# A nanobody on the lysine-rimmed face of an FkbM methyltransferase domain

## The surface under the binder

Picture the face of the target first: a few helices and the loops between them, with a greasy strip in the middle and positively charged lysines around it. The target was a methyltransferase FkbM domain-containing protein from Bacteria candidate phyla, and the sequence shown may be one domain of it. The binder was a nanobody, which reaches its target mainly through three loops, CDR1, CDR2 and CDR3.

Target sequence: MKIFLDIGAHVGQTTKIALEEKYGFDKVYCFEPVEECSNVLKKIEDTRVIVCEYGLWSENCTKQIFNPGSKGASVFADKFRDTPESREIKLVSAGDWFAQNLKPEDQVYLKINCEGAECAILDNLINSGEYKKVNVLMVDFDVRKIPSQKHLMAEMKTRLNKLDIPKIFYIDEYHLGKGTHSYFTHYWLDNS

Starting nanobody sequence: QVQLQESGGGLVQAGGSLRLSCAASAANFIIIEMGWYRQAPGKERAAAAAADLMGSTEAADSVKGRFTISRDNAKNTVYLQMNSLKPEDTAVYYCAADVVGPTFKDYWGQGTQVTVSS

Here is the predicted structure of the unmutated complex.
């Protein structure tokens, strides 16, 4: 099957584009642990959409998410200058989720835009071997904005570039500004 | 279906202000983002500002500090406060809405002319 994984789906901006008929996805999984956002995703009237009311991580756990509901919400408090409000969210091992829900013959498009969790997710997919199921990877390394995490970006890009993932798009290298999200998502899907 | 009604355009002198409004009627839809695009004569349509359902806002670099977008979710209405207007802000301003519901089509208003004279 042709499958789109929207990690950090928020209110469905990327999911909406992935559902366009020309891209031909059979399933679109939306991962969003914040209830206000996942409730919006549940209103999508398309049988291809599966809403996962949890995030992905390196293990099954719970964590505090800071500034919940915003596009910039993160599990890393040091992303924020003050002490923002936080909420407990559910996280699931990315490797376990891939093993349980994806087949080797699936054509998997993986989008990771989750404000700091990307390195933990990718590390788990690499160590489990489940990354081999990924045909197209689109990742935004938002760890560059998080003092405690910013050192991980270069190391993870080096690891990814040594793998045989057929196509990788680094969104942080194509930073088009927030008002161009639709353009970049179309560009990525049109060129994959 | 979604219908967008724009208002507030017109002629204003440089340094002046205008406030654009866009009201959406959207039975059985959730409007996840509303925004303003503008098209100057001979130019392509470009994003000016946007506000999402959760309160996040964005503005193009060319208008930051001068244009402020706000959104009233209860009224499905977005406002663009345009201050310190310049002749180069002269354009047709279009309201746009991204929706979740029975369709995924982007919805556009018919546009309102803003003309800034020197």
């Amino acid at each position: 099957m042709k499958i789109f994984l929207d990690i950090g789906a928020h209110v469905g901006q990327t999911t909406k584009i992935a559902l366009e008929e020309k891209y031909g996805f059979d399933k679109v999984y939306c991962f969003e642990p914040v209830e206000e956002c996942s409730n919006v995703l549940k209103k999508i009237e398309d049988t291809r959409v599966i809403v996962c009311e949890y995030g992905l991580w390196s293990e099954n756990c719970t964590k505090q998410i800071f500034n919940p509901g915003s596009k910039g919400a993160s599990v890393f408090a040091d992303k924020f200058r003050d002490t923002p409000e936080s909420r407990e969210i559910k996280l699931v091992s990315a490797g376990d989720w891939f093993a349980q829900n994806l087949k080797p013959e699936d054509q998997v498009y993986l989008k990771i835009n989750c404000e700091g969790a990307e390195c933990a997710i990718l590390d788990n997919l690499i160590n489990s071997g489940e990354y081999k199921k990924v045909n197209v990877l689109m990742v935004d390394f938002d760890v560059r904005k998080i003092p405690s995490q910013k050192h991980l970006m270069a190391e993870m890009k080096t690891r990814l570039n040594k793998l045989d993932i057929p196509k990788i798009f680094y969104i942080d290298e194509y930073h088009l500004g927030k008002g161009t999200h639709s353009y970049f998502t179309h560009y990525w899907l049109d060129n994959s | 279906q979604v219908q967008l009604q724009e208002s507030g355009g017109g002629l204003v002198q440089a340094g002046g202000s205008l406030r654009l409004s866009c009201a959406a009627s959207a039975a059985n839809f959730i409007i996840i983002e509303m925004g303003w695009y503008r098209q100057a004569p001979g130019k392509e349509r470009a994003a000016a500002a946007a506000a999402d359902l959760m309160g996040s806002t964005e503005a193009a670099d060319s208008v930051k500090g001068r244009f402020t977008i706000s959104r009233d979710n209860a009224k499905n209405t977005v406002y663009l406060q345009m201050n310190s207007l310049k002749p180069e802000d002269t354009a047709v301003y279009y309201c746009a809405a991204d929706v979740v519901g029975p369709t995924f089509k982007d919805y556009w208003g018919q546009g309102t002319q803003v003309t800034v004279s020197s």

Residues were numbered sequentially along each chain, not by an antibody scheme.

On the target, V11, C37, V40 and I44 offered nonpolar surface, while K16, K43 and K71 brought positive charge. The starting binder met both. Its M54 and F104 covered nonpolar ground, its E33 and D52 formed salt bridges with K71, and its D98 and D106 did the same with K16.

A model computed these structures and judged from them how binding changed; nothing here was measured. Each mutant was compared with the incumbent, the best design so far.

## CDR3 and CDR1 around K43 and E45

The first mutant carried A50L+V100L, one edit in CDR2 and one in CDR3. In comparison to the incumbent, the binder carrying A50L+V100L was predicted to show a plain gain in affinity for the target, so it became the new incumbent. A50 had made no lasting contact, and L50 only grazed the target's T180. At position 100, valine had rested on K43 and I44, whereas leucine rested on K16 and I44. Larger nonpolar side chains may simply have covered more surface, but the two edits came together and neither can take the credit.

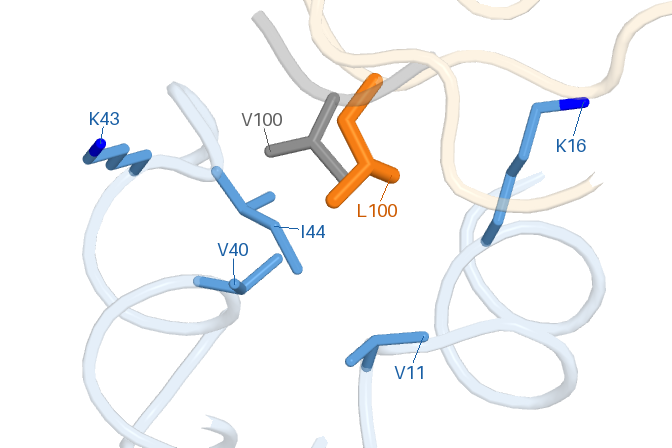
Close-up of V100L, with the old side chain in gray, the new one in orange and the target's residues, including K16, K43 and I44, in blue. Here and below, any dashes link polar atoms that lie close in one sampled model; the discussion ignores those that don't recur across predictions.

Next came I30T, a single edit in CDR1. Introducing I30T was predicted to raise binding to the target by a large margin, and it was carried forward. I30 had lain against K43; T30 made a hydrogen bond to it instead. Nearby, the binder's L100 moved from K16 onto K43, and its P102 gained a backbone-to-backbone hydrogen bond with E45. The likely reason is polarity: threonine can hydrogen-bond with a charged lysine, and isoleucine's side chain cannot.

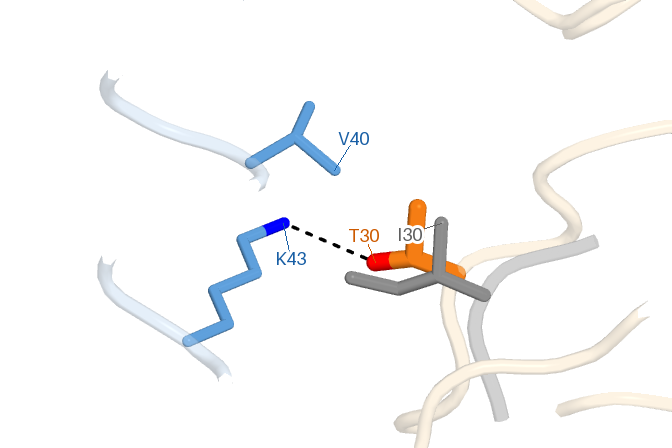
Close-up of I30T beside the target's V40 and K43.

The following mutant was E33S+P102F, in CDR1 and CDR3. Once the E33S+P102F variant was considered, binding to the target was expected to decrease sharply relative to the incumbent, which stayed in place. In the incumbent, E33 held a salt bridge with K71, and P102 sat on E45 while sharing that backbone hydrogen bond. The model could not place the mutant reliably, so its new contacts can't be read. Serine has no charge to pair with K71, which may be part of the story, but the two edits can't be separated.

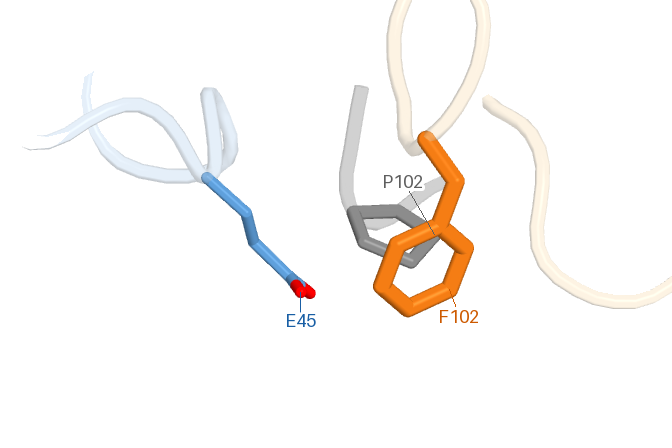
Close-up of P102F beside the target's E45.

## M54 over the greasy strip, and back to K43

We moved to CDR2 with M54I, joined by K105R in CDR3. The predicted binding outlook for M54I+K105R: likely negative, a plain loss, and the incumbent stood. M54 had reached across H10, V11, E36, C37 and G69; I54 kept only V11 and G69. Position 105 made no lasting contact before or after. The shorter isoleucine probably covered too little of the strip, although K105R was never tested alone.

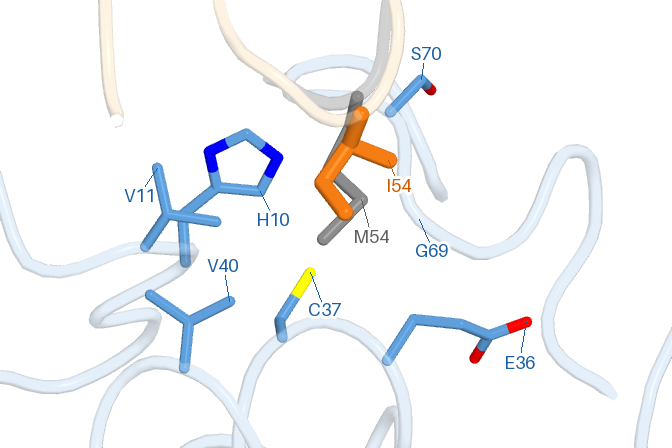
Close-up of M54I among the target's H10, V11, E36, C37 and G69.

Then T30Y+L100V, in CDR1 and CDR3. With T30Y+L100V made, recognition of the target was predicted to deteriorate badly, and the incumbent remained. Y30 lay against K43 but no longer hydrogen-bonded to it. L100 had covered V40, K43 and I44, while V100 held only I44. The lost hydrogen bond and the smaller valine are both plausible causes, and this pair doesn't tell them apart.

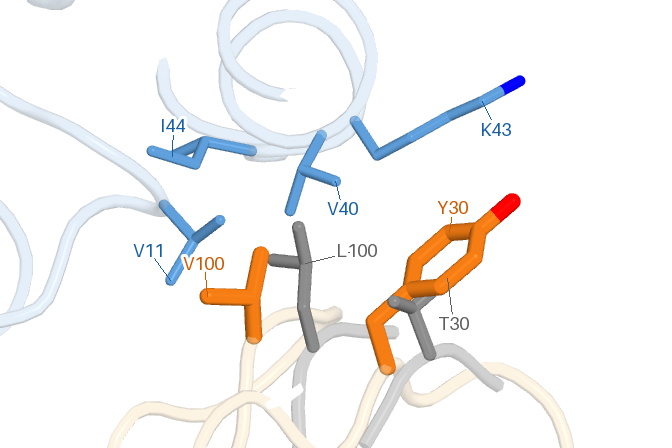
Close-up of T30Y and L100V beside the target's V11, V40, K43 and I44.

Position 54 returned in M54H+P102V, again pairing CDR2 with CDR3. The M54H+P102V variant was predicted to be a much weaker binder than the incumbent, which was kept. M54 still spanned the strip in the incumbent, and P102 still met E45. No trustworthy arrangement emerged for the mutant, so we can't say what H54 or V102 touched. Histidine is more polar than methionine, which may suit that largely nonpolar patch less well.

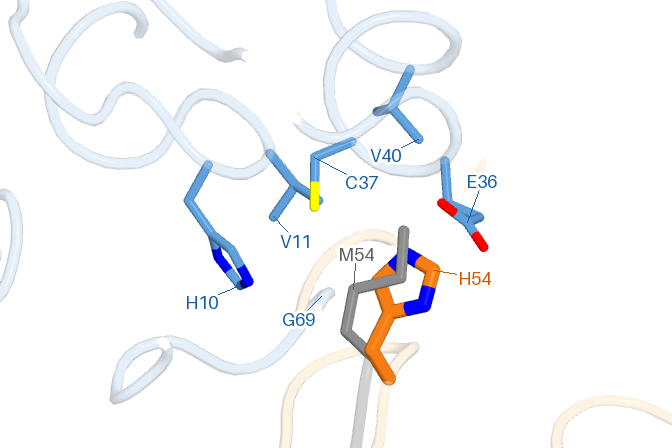
Close-up of M54H, laid onto the earlier design's pose, near the target's H10, V11, E36, C37 and G69.

The next pair was T30V+S56T, in CDR1 and CDR2. In comparison to the incumbent, the binder carrying T30V+S56T was predicted to show a large loss of affinity for the target, and it was set aside. V30 only skimmed V40 and K43, and the hydrogen bond to K43 was gone. T56 kept what S56 had: a hydrogen bond to the backbone of K71 and contact with that residue. Valine's side chain can't hydrogen-bond, so position 30 is the likelier culprit, though that remains an inference.

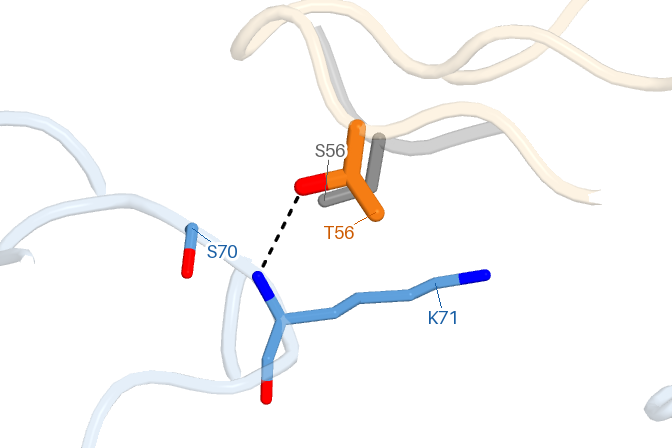
Close-up of S56T beside the target's S70 and K71.

## CDR2 and CDR3 near V40 and K16, then CDR1 over V11

L53D+D98N put one edit in CDR2 and one in CDR3. Introducing L53D+D98N was predicted to lower binding to the target strongly, so the incumbent held. L53 had only light contact with V40, and D98 had a salt bridge with K16. The mutant's own contacts couldn't be resolved with any confidence. A charged aspartate near nonpolar V40 is one plausible problem, but the share owed to D98N is unknown.

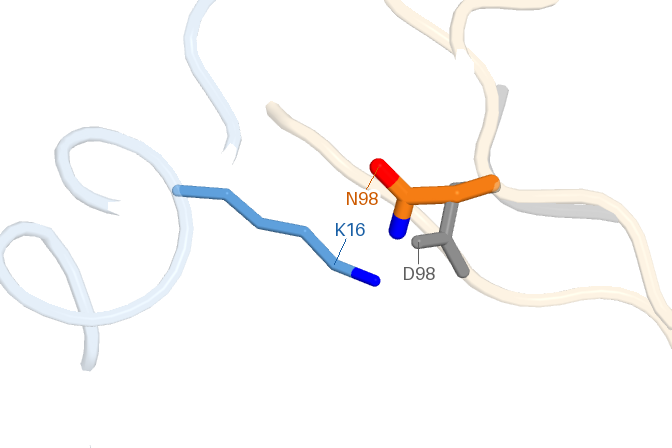
Close-up of D98N, laid onto the earlier design's pose, beside the target's K16.

In CDR1, I32L+E33R changed two neighbors. Once the I32L+E33R variant was considered, binding to the target was expected to decrease greatly relative to the incumbent, which stayed. I32 had sat firmly on V11 and Q13; L32 touched V11 and V40 only lightly. E33 had paired with K71, and R33 placed a second positive charge close to it. Like charges repel, which is one likely reason, but position 32 had changed too.

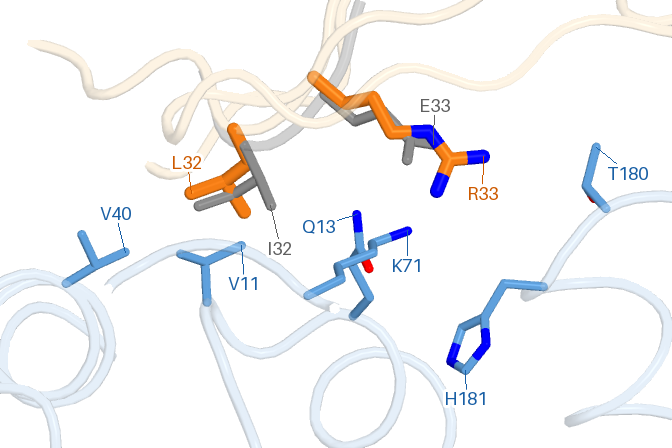
Close-up of I32L and E33R near the target's V11, Q13, V40 and K71.

I32L then appeared alone. The predicted binding outlook for I32L: likely negative, again by a large margin, and the incumbent was unchanged. L32 showed the same weak touch on V11 and V40, and F104 lost its contact with G12. Leucine and isoleucine match in size and greasiness, so shape is the likely difference. This edit was enough for a large predicted loss by itself, which leaves the added cost of E33R uncertain.

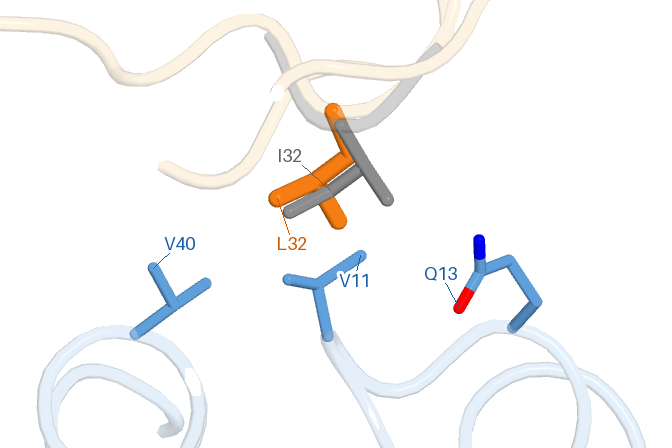
Close-up of I32L near the target's V11, Q13 and V40.

## S56 beside K71, F104 beside K16

S56W was a single edit in CDR2. With S56W made, recognition of the target was predicted to deteriorate severely, and the incumbent stood. W56 still lay against K71 but lost the hydrogen bond to its backbone. Elsewhere, T30 lost its hydrogen bond to K43, and L100 came away from K43 as well. The much bulkier tryptophan probably disturbed a spot that suited a small polar residue.

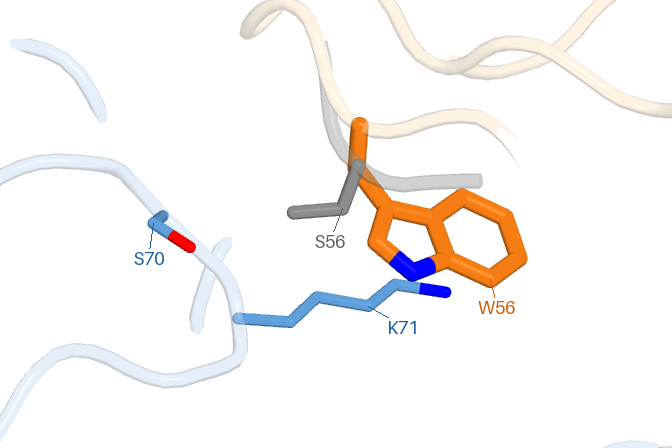
Close-up of S56W beside the target's S70 and K71.

S56T came back with F104L, a CDR3 edit. The S56T+F104L variant was predicted to be a plainly weaker binder than the incumbent, which was retained. T56 again kept the contacts of S56. F104 had covered G12, K16, L19 and I44; L104 kept K16 and L19, and its backbone hydrogen-bonded to K16. The smaller, non-aromatic leucine likely covered too little, though S56T was never seen alone.

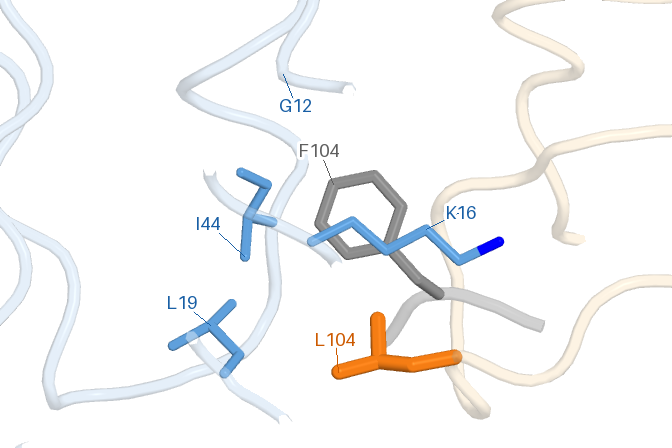
Close-up of F104L near the target's G12, K16, L19 and I44.

## CDR3 along K16 and E45, with L53 nearby

D98L+P102G made two edits in CDR3. In comparison to the incumbent, the binder carrying D98L+P102G was predicted to show a plain gain in affinity for the target, and it became the new incumbent. L98 gave up the salt bridge and lay against K16, while D106 still supplied a negative charge there. G102 kept the backbone hydrogen bond with E45 but lost proline's side-chain contact. E33 exchanged its salt bridge with K71 for a hydrogen bond to Q13, and D52 gained one to H10. Leucine may suit the nonpolar stretch of the lysine side chain, but the two edits weren't separated.

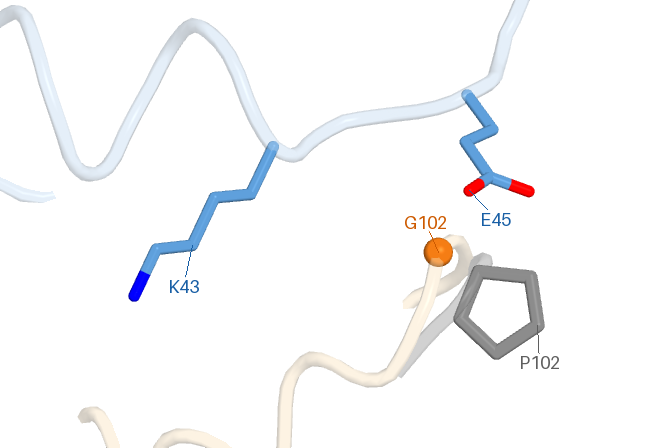
Close-up of P102G beside the target's K43 and E45.

L53I was a single edit in CDR2. Introducing L53I was predicted to leave binding to the target about intact, so the incumbent stayed. I53 rested on V11, where L53 had lightly touched V40. E33 regained its salt bridge with K71, but D61 lost its contacts with G177. Those changes may have offset one another.

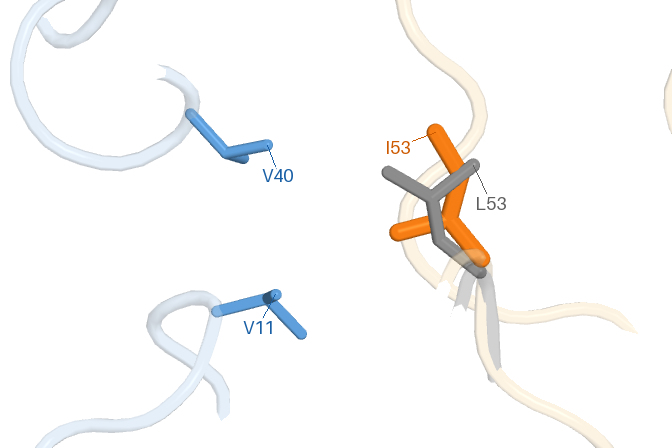
Close-up of L53I near the target's V11 and V40.

F29L+D106E paired CDR1 with CDR3. Once the F29L+D106E variant was considered, binding to the target was expected to stay about level with the incumbent, which was kept. Position 29 made no lasting contact either way. E106 kept the salt bridge with K16 and also lay against it; the unchanged charge probably explains the similar result.

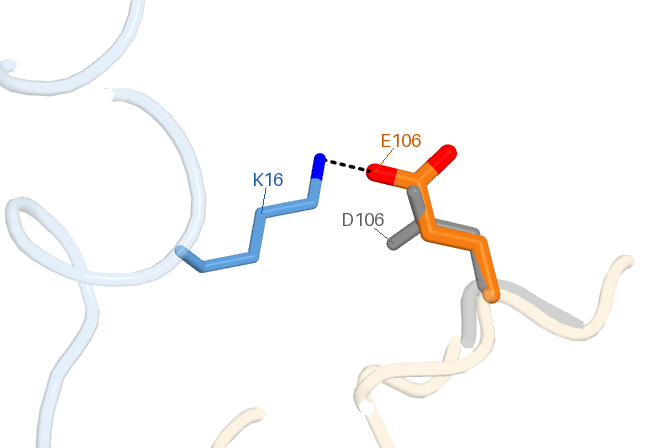
Close-up of D106E beside the target's K16.

## What this face wants from a binder

The best design overall was the D98L+P102G mutant, which also carried A50L, V100L and I30T. It was predicted to bind far better than the starting nanobody, though whether it really binds is unknown.

Final nanobody sequence: QVQLQESGGGLVQAGGSLRLSCAASAANFTIIEMGWYRQAPGKERAAAALADLMGSTEAADSVKGRFTISRDNAKNTVYLQMNSLKPEDTAVYYCAALVLGGTFKDYWGQGTQVTVSS

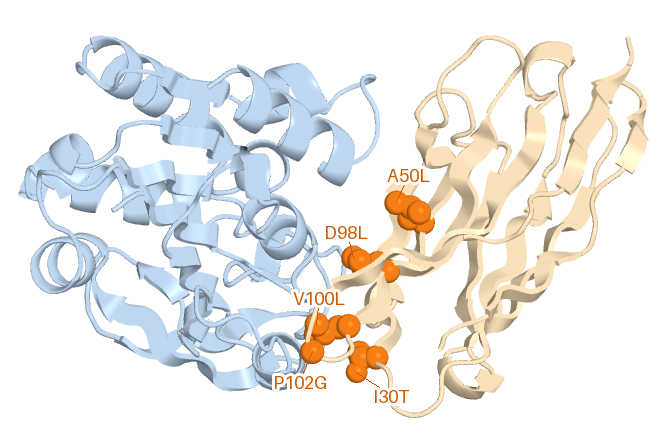
The whole final complex, with the target in pale blue, the binder in pale orange and the side chains that differ from the start as orange spheres.

Over the greasy strip, the predictions favored a long, flexible methionine at 54, isoleucine at 32 and phenylalanine at 104. Leucine at 32 was costly by itself; the evidence at 54 and 104 came from paired edits. Leucine at 100 looked better than valine, with the same caution.

Around the lysines, they favored a small hydrogen-bonding residue: threonine at 30 for K43, and serine at 56 for the backbone of K71. Tryptophan at 56 is one to avoid. Near K16, an acid at 106 combined well with leucine at 98, while glycine at 102 kept the backbone link to E45. Arginine at 33, beside K71, looks risky but was never isolated.

One caution about counting contacts: E33's salt bridge with K71 disappeared in a mutant predicted to be better and returned in one predicted to be no better. The predictions favor judging the whole interface over protecting any single bond.